A tryptophan sits on a strand of the target site, near a helical stretch bearing a phenylalanine and two acidic residues. The target is an IDEAL domain-containing protein from Bacillaceae, possibly just one domain of it, and the binder is a nanobody.

Target sequence: MLHSYFAVVHPSTLEARYFKNTKVNKLTLHEGDHLHITDQGFYKNGEGWFILTYINEITHVYMSFADIDSYIEKKLLMNAADIEMKASLWQKQIDQALSERNREWFTFVSRKLASLKLANW

Starting nanobody: QVQLQESGGGLVQAGGSLRLSCAASGSTIRFSEMDWDRQAPGKQRELVATIFIIGIRLYADSVKGRFTISRDNAKNTVYLQMNSLKPEDTAVYYCNAQRFLSGGGSLEYWGQGTQVTVSS

Here is the predicted structure of the unmutated complex.
Amino acid sequence: MLHSYFAVVHPSTLEARYFKNTKVNKLTLHEGDHLHITDQGFYKNGEGWFILTYINEITHVYMSFADIDSYIEKKLLMNAADIEMKASLWQKQIDQALSERNREWFTFVSRKLASLKLANW
Amino acid sequence: QVQLQESGGGLVQAGGSLRLSCAASGSTIRFSEMDWDRQAPGKQRELVATIFIIGIRLYADSVKGRFTISRDNAKNTVYLQMNSLKPEDTAVYYCNAQRFLSGGGSLEYWGQGTQVTVSS
């Protein structure tokens, strides 16, 4: 797979580095943001790989892959197929929580599913 | 202890093909990216191809369309399929793997290299 689509599934914000105008800058990613990570990039000595990434199909930046990779490992960014599978699992838990009338569990699971649906396309 | 071991090098006639392999042993480290570099006599080491853990692949212009990098994450192994080889591809080919760290920097590992010689 040469291209990958990811979404921010973390309920808070994430900071990511990007390269522009000969220097490293920082941007903020929000819950539900979509990233399309392309096969175009460059290596900057002392800074690592920067890969051309589209954010919400509007903005494009050369984003630090070290940051992307770290967030993928921490499951704060999830790819589209994993989001769909996870949403299905959380939907089953909502159904179970409703069946058991567990308000706290229902609230927790509903928030998780809402976060995934915001990220799902 | 992580060790990278290349294999598959050798002598081949121009127009031929070789497949290099690089296996990581002694660890189950999640490598963020794995590379093939090469160094010809009297020249600087140059990046040939890179593959990221998410499957994104990058190539040097001199090998695009002829070389293909791939990885098997279950075996922690990276491959370089080299087709349409030219004498200019003659070099020692090195495997490299890195794990990126959250605070910056990386853990980096190199193999010992494998010789590829392309005769005219």

All structures and binding effects here are computed, not measured. Numbering runs sequentially along each chain, without an antibody scheme. Each step alters the template, the best nanobody so far.

## Step 1: Position 52

In CDR2, F52 rests against target W49, I51 and F65. What does swapping F to D at position 52 do?

Prediction: The variant comes out far behind, with no reliable pose. A charge is probably costly on this hydrophobic patch.

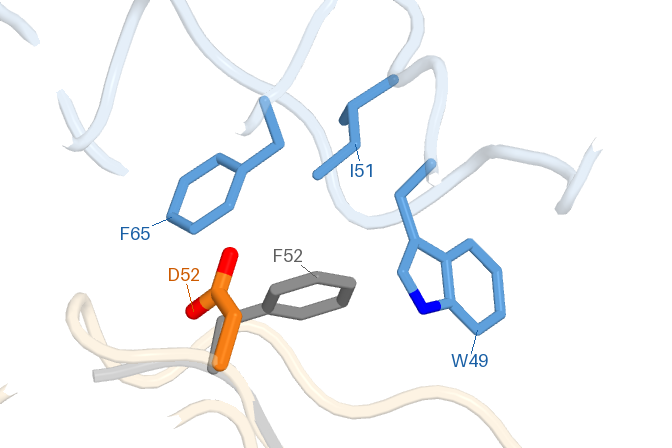
F to D at position 52, overlaid on the template's pose, with the old side chain gray, the new orange, and target W49, I51 and F65 blue. Only one of the repeated predictions is pictured each time, with dashes for its possible hydrogen bonds; the discussion ignores those that don't recur across predictions.

## Step 2: Position 50

CDR2's T50 leans on target W49. How does T to R at position 50 fare?

Prediction: It is expected to hurt. No clear pose emerges, perhaps because arginine is too long for the space.

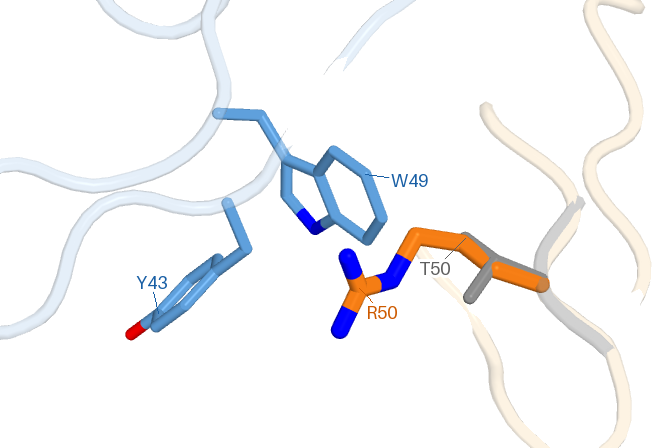
T to R at position 50, overlaid on the template's pose, beside target Y43 and W49.

## Step 3: Position 54

CDR2's I54 nestles among target F6, I37 and F65. What follows from I to Q at position 54?

Prediction: The variant is far inferior by the score, and its placement is uncertain. These nonpolar neighbors likely cannot satisfy a polar amide.

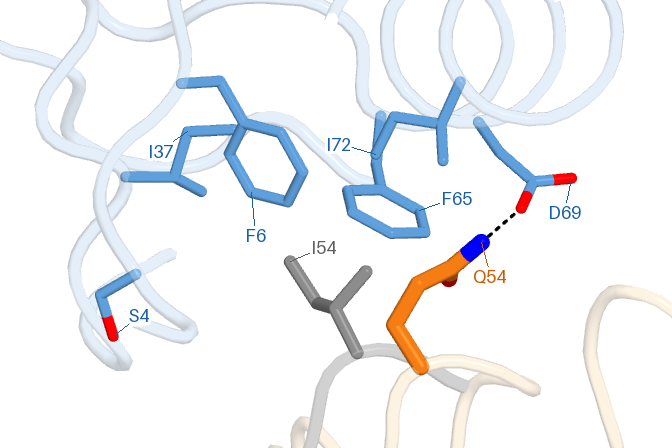
I to Q at position 54, with target F6, I37 and F65.

## Step 4: Positions 52, 53, 99 and 102

In CDR2, F52 contacts target W49, I51 and F65, while I53 grazes target F65 and D69. In CDR3, R99 forms a salt bridge with target E73, and S102 brushes target S70 and K74. What happens with F to L at position 52, I to S at 53, R to K at 99 and S to L at 102?

Prediction: The combination comes out ahead and becomes the template. L52 retains target I51 and F65, S53 hydrogen-bonds to target D69, K99 keeps the bridge, and L102 lies against target K74. The hydrogen bond to target W49 passes from binder E33 to T50. The added contacts may explain the gain, but no swap can be credited alone.

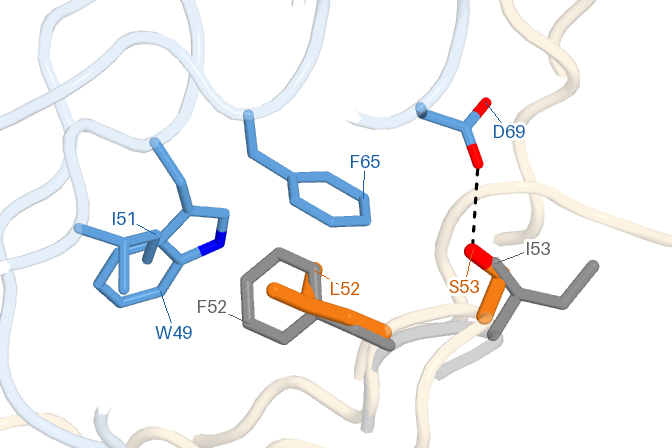
F to L at position 52 and I to S at 53, with target W49, I51, F65 and D69.

## Step 5: Position 58

CDR2's L58 lies across target D39, Q40, W49 and I51. What does L to F at position 58 bring?

Prediction: It is expected to help and is carried forward. F58 keeps those partners and adds target G41, suggesting that a broad ring covers this surface better. Around target W49, binder L52 gains contact, L47 loses it, and E33 takes back the hydrogen bond.

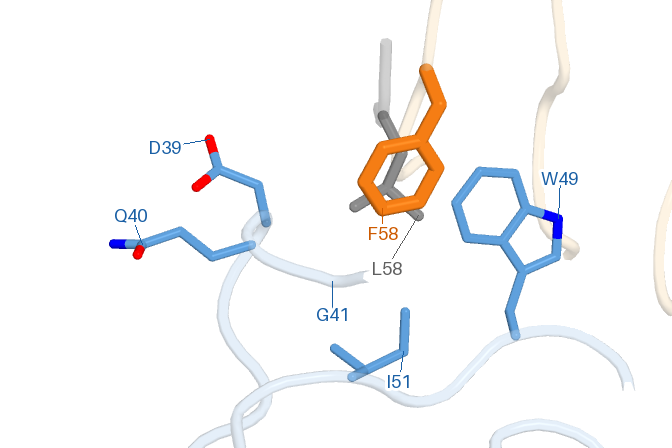
L to F at position 58, with target D39, Q40, G41, W49 and I51.

## Step 6: Position 53

Binder S53 hydrogen-bonds to target D69. How does S to N at position 53 compare?

Prediction: It is inferior by the score. The bond persists and binder I56 gains target I37, but binder L52 loses target W49. The larger side chain may nudge the loop.

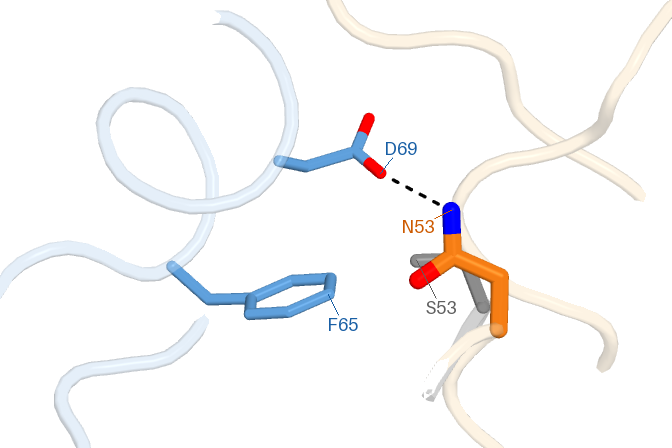
S to N at position 53, with target F65 and D69.

## Step 7: Positions 32, 50, 52 and 99

CDR1's S32 hydrogen-bonds to target D69. Binder T50 touches target W49, L52 touches target W49 and F65, and K99 pairs with target E73. What comes of S to K at position 32, T to I at 50, L to F at 52 and K to S at 99?

Prediction: The set falls far behind, without a dependable pose. Crowding or removal of the salt-bridging lysine could be responsible, though the effects cannot be separated.

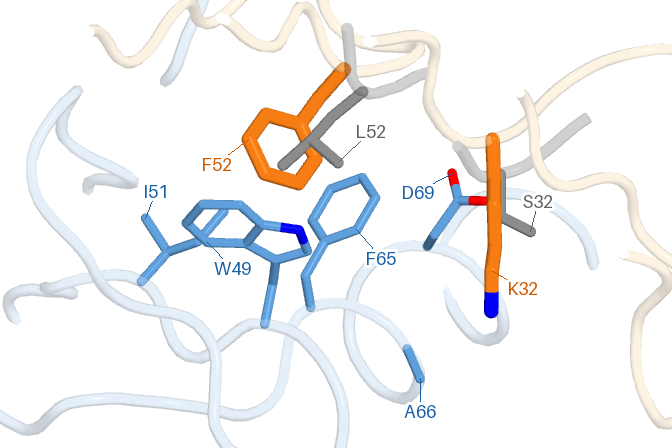
L to F at position 52 and S to K at 32, with target W49, F65 and D69.

## Step 8: Positions 30, 32, 53 and 101

Target D69 forms a salt bridge with CDR1's R30 and hydrogen bonds with binder S32 and S53. CDR3's L101 skims target S70. What about R to N at position 30, S to D at both 32 and 53, and L to W at 101?

Prediction: Together they are expected to hurt greatly, and the complex cannot be placed reliably. Two new acids facing target D69 plausibly repel it.

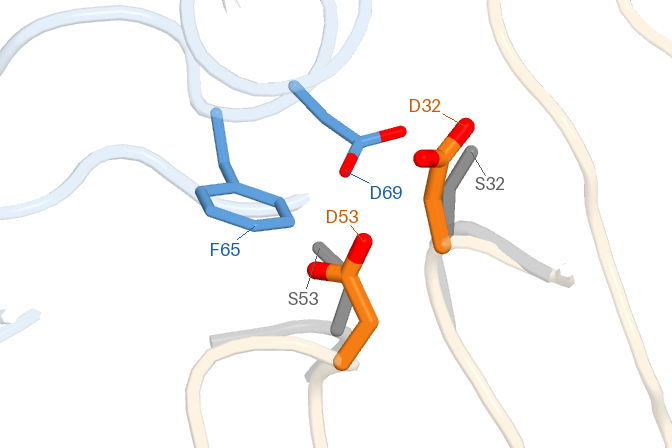
S to D at positions 53 and 32, overlaid on the template's pose, with target F65 and D69.

## Step 9: Position 53

Binder S53 offers its hydroxyl to target D69. What does S to D at position 53 do alone?

Prediction: It comes out far behind. D53 sits close to the likewise negative target D69, which loses its bridge to binder R30. Binder L52 also leaves target W49. Repulsion is the likely cause.

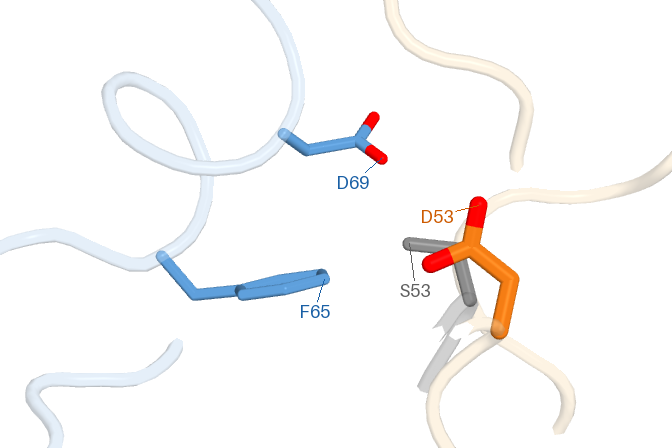
S to D at position 53, with target F65 and D69.

## Step 10: Position 54

Binder I54 now touches target I37 and F65. Does I to L at position 54 matter?

Prediction: Leucine is superior by the score and joins the template. It keeps both contacts and adds target F6 and I72, while binder I56 gains target I51. Branching farther from the backbone apparently fits this pocket better.

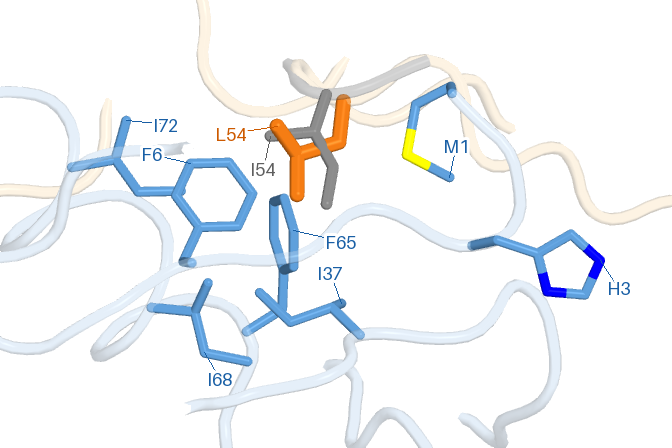
I to L at position 54, with target F6, I37, F65 and I72.

## Step 11: Position 33

CDR1's E33 hydrogen-bonds to target W49. What results from E to D at position 33?

Prediction: The swap is expected to hurt badly, leaving no trustworthy pose. Aspartate may hold its charge in an awkward spot while falling short of the tryptophan.

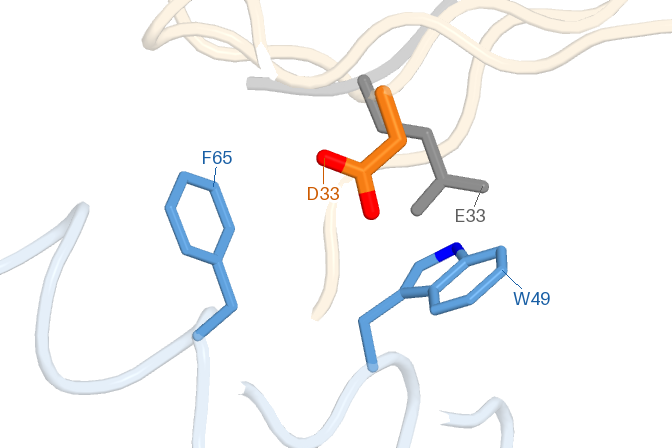
E to D at position 33, with target W49 and F65.

## Step 12: Position 33

The template retains the bond between its E33 and target W49. How does E to Q at position 33 fare?

Prediction: It comes out ahead and is kept. Q33 only grazes target W49, while binder L52 gains target I51. Shedding the charge may be worth more than the hydrogen bond.

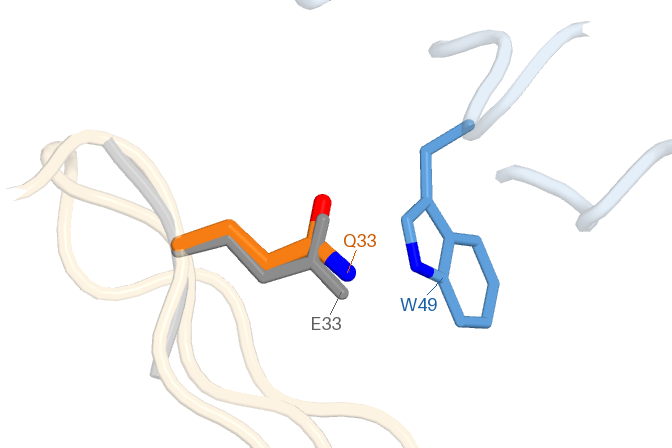
E to Q at position 33, with target W49.

## Step 13: Position 58

Binder F58 covers target Q40, G41, W49 and I51. What does F to T at position 58 do?

Prediction: The variant is far inferior by the score, with no settled pose. Threonine is probably too small to span this surface.

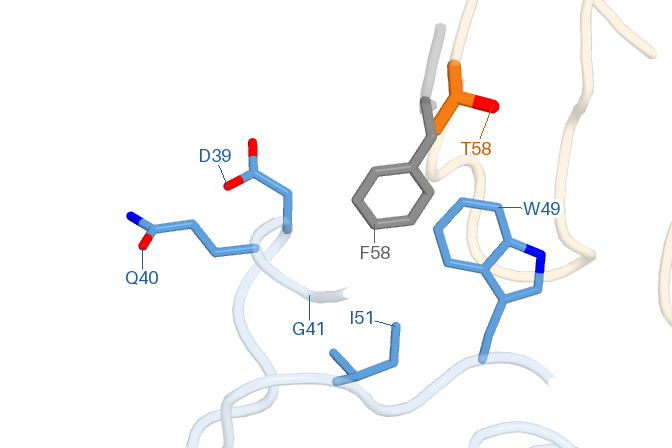
F to T at position 58, with target Q40, G41, W49 and I51.

## Step 14: Position 50

Binder T50 still rests on target W49. What follows from T to L at position 50?

Prediction: Leucine lands far behind. It still touches target W49, and binder R30 and Q33 gain contacts, but binder L52 and F58 lose target I51, and F100 loses target D69. Extra bulk may displace its neighbors.

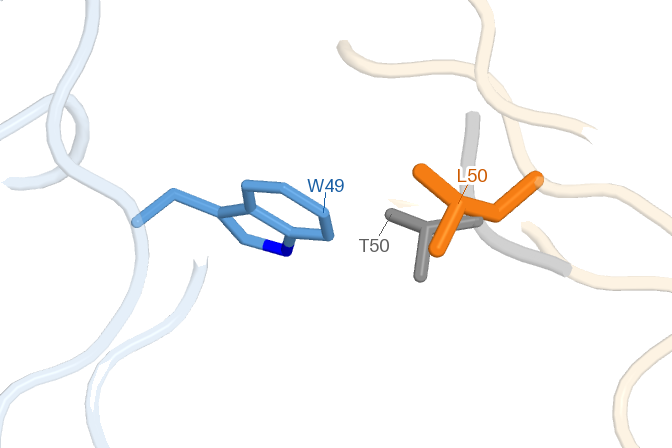
T to L at position 50, with target W49.

## Step 15: Position 32

Binder S32 hydrogen-bonds to target D69. How does S to H at position 32 compare?

Prediction: It is expected to hurt greatly. H32 finds no lasting partner, binder R30 loses its salt bridge, and binder F100 loses target F65. The ring seems too large here.

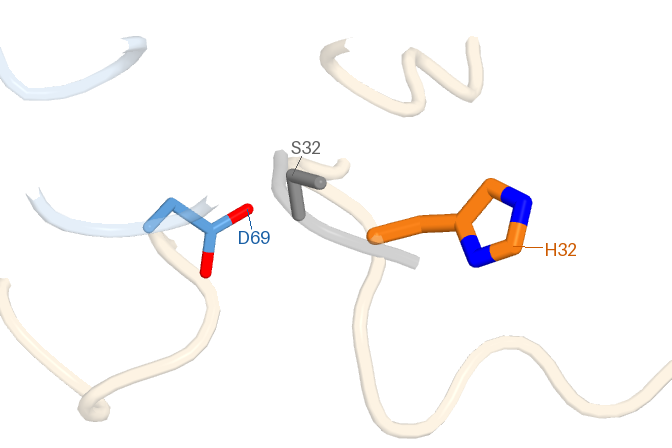
S to H at position 32, with target D69.

## Step 16: Position 100

CDR3's F100 lies against target F65, A66 and D69. What happens with F to R at position 100?

Prediction: Arginine is far inferior by the score. It retains only target A66, while binder S32 loses its hydrogen bond and L102 loses target Y71. Despite the nearby acid, this spot appears to prefer a nonpolar ring.

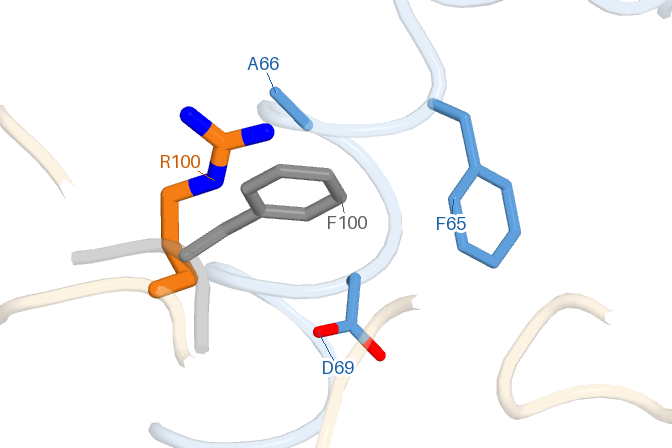
F to R at position 100, with target F65, A66 and D69.

## Step 17: Position 50

Binder T50 sits against target W49. What does T to S at position 50 bring?

Prediction: The two come out about level, so threonine stays. Serine touches target W49 and hydrogen-bonds to it, perhaps offsetting the missing methyl group.

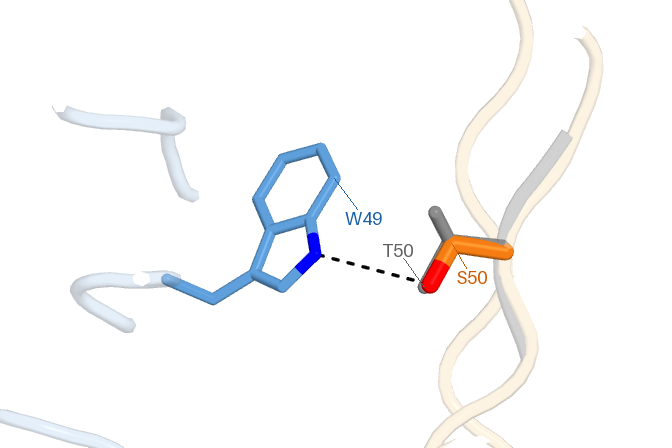
T to S at position 50, with target W49.

## Step 18: Position 54

Binder L54 contacts target F6, I37, F65 and I72. How does L to F at position 54 fare?

Prediction: It comes out far behind, although F54 keeps those partners and adds target S4. The contacts do not explain this; the ring may overfill the pocket.

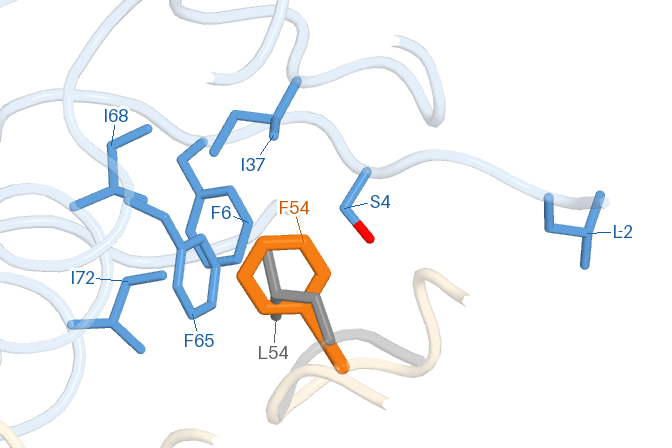
L to F at position 54, with target S4, F6, I37, F65 and I72.

## What the predictions favor

The best design is the template from step 12, far ahead of the start in the prediction. Its new residues are Q33, L52, S53, L54, F58, K99 and L102.

Final nanobody: QVQLQESGGGLVQAGGSLRLSCAASGSTIRFSQMDWDRQAPGKQRELVATILSLGIRFYADSVKGRFTISRDNAKNTVYLQMNSLKPEDTAVYYCNAQKFLLGGGSLEYWGQGTQVTVSS

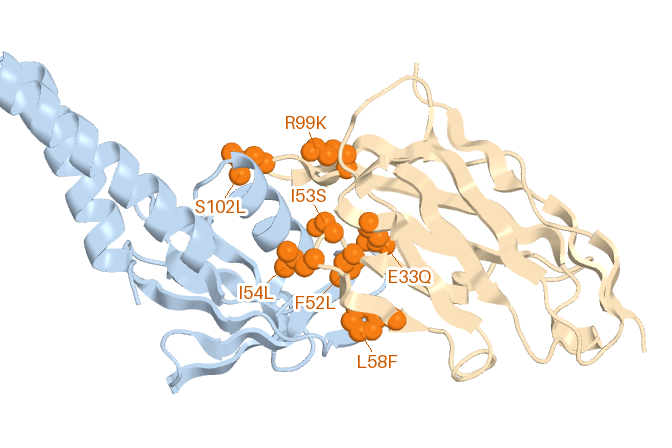
The final complex, with the target pale blue, the binder pale orange and side chains that differ from the start as orange spheres.

The predictions favor a closely fitted hydrophobic CDR2: leucine at 52 against target W49, I51 and F65, leucine at 54 among target F6, I37, F65 and I72, and phenylalanine at 58 over target Q40, G41, W49 and I51. Along the target helix, they favor phenylalanine at binder position 100 and small serines at 32 and 53 bonding to target D69. Binder R30 and K99 supply modelled salt bridges to target D69 and E73, and binder I56 and L102 add packing, though none of these four is tested alone.

Beside target W49, the predictions prefer threonine or serine at binder position 50 and neutral glutamine at 33. They disfavor aspartate at 33, 52 or 53, extra bulk at 32, 50 or 53, an amide or aromatic ring at 54, and trading the rings at 58 and 100 for polar side chains.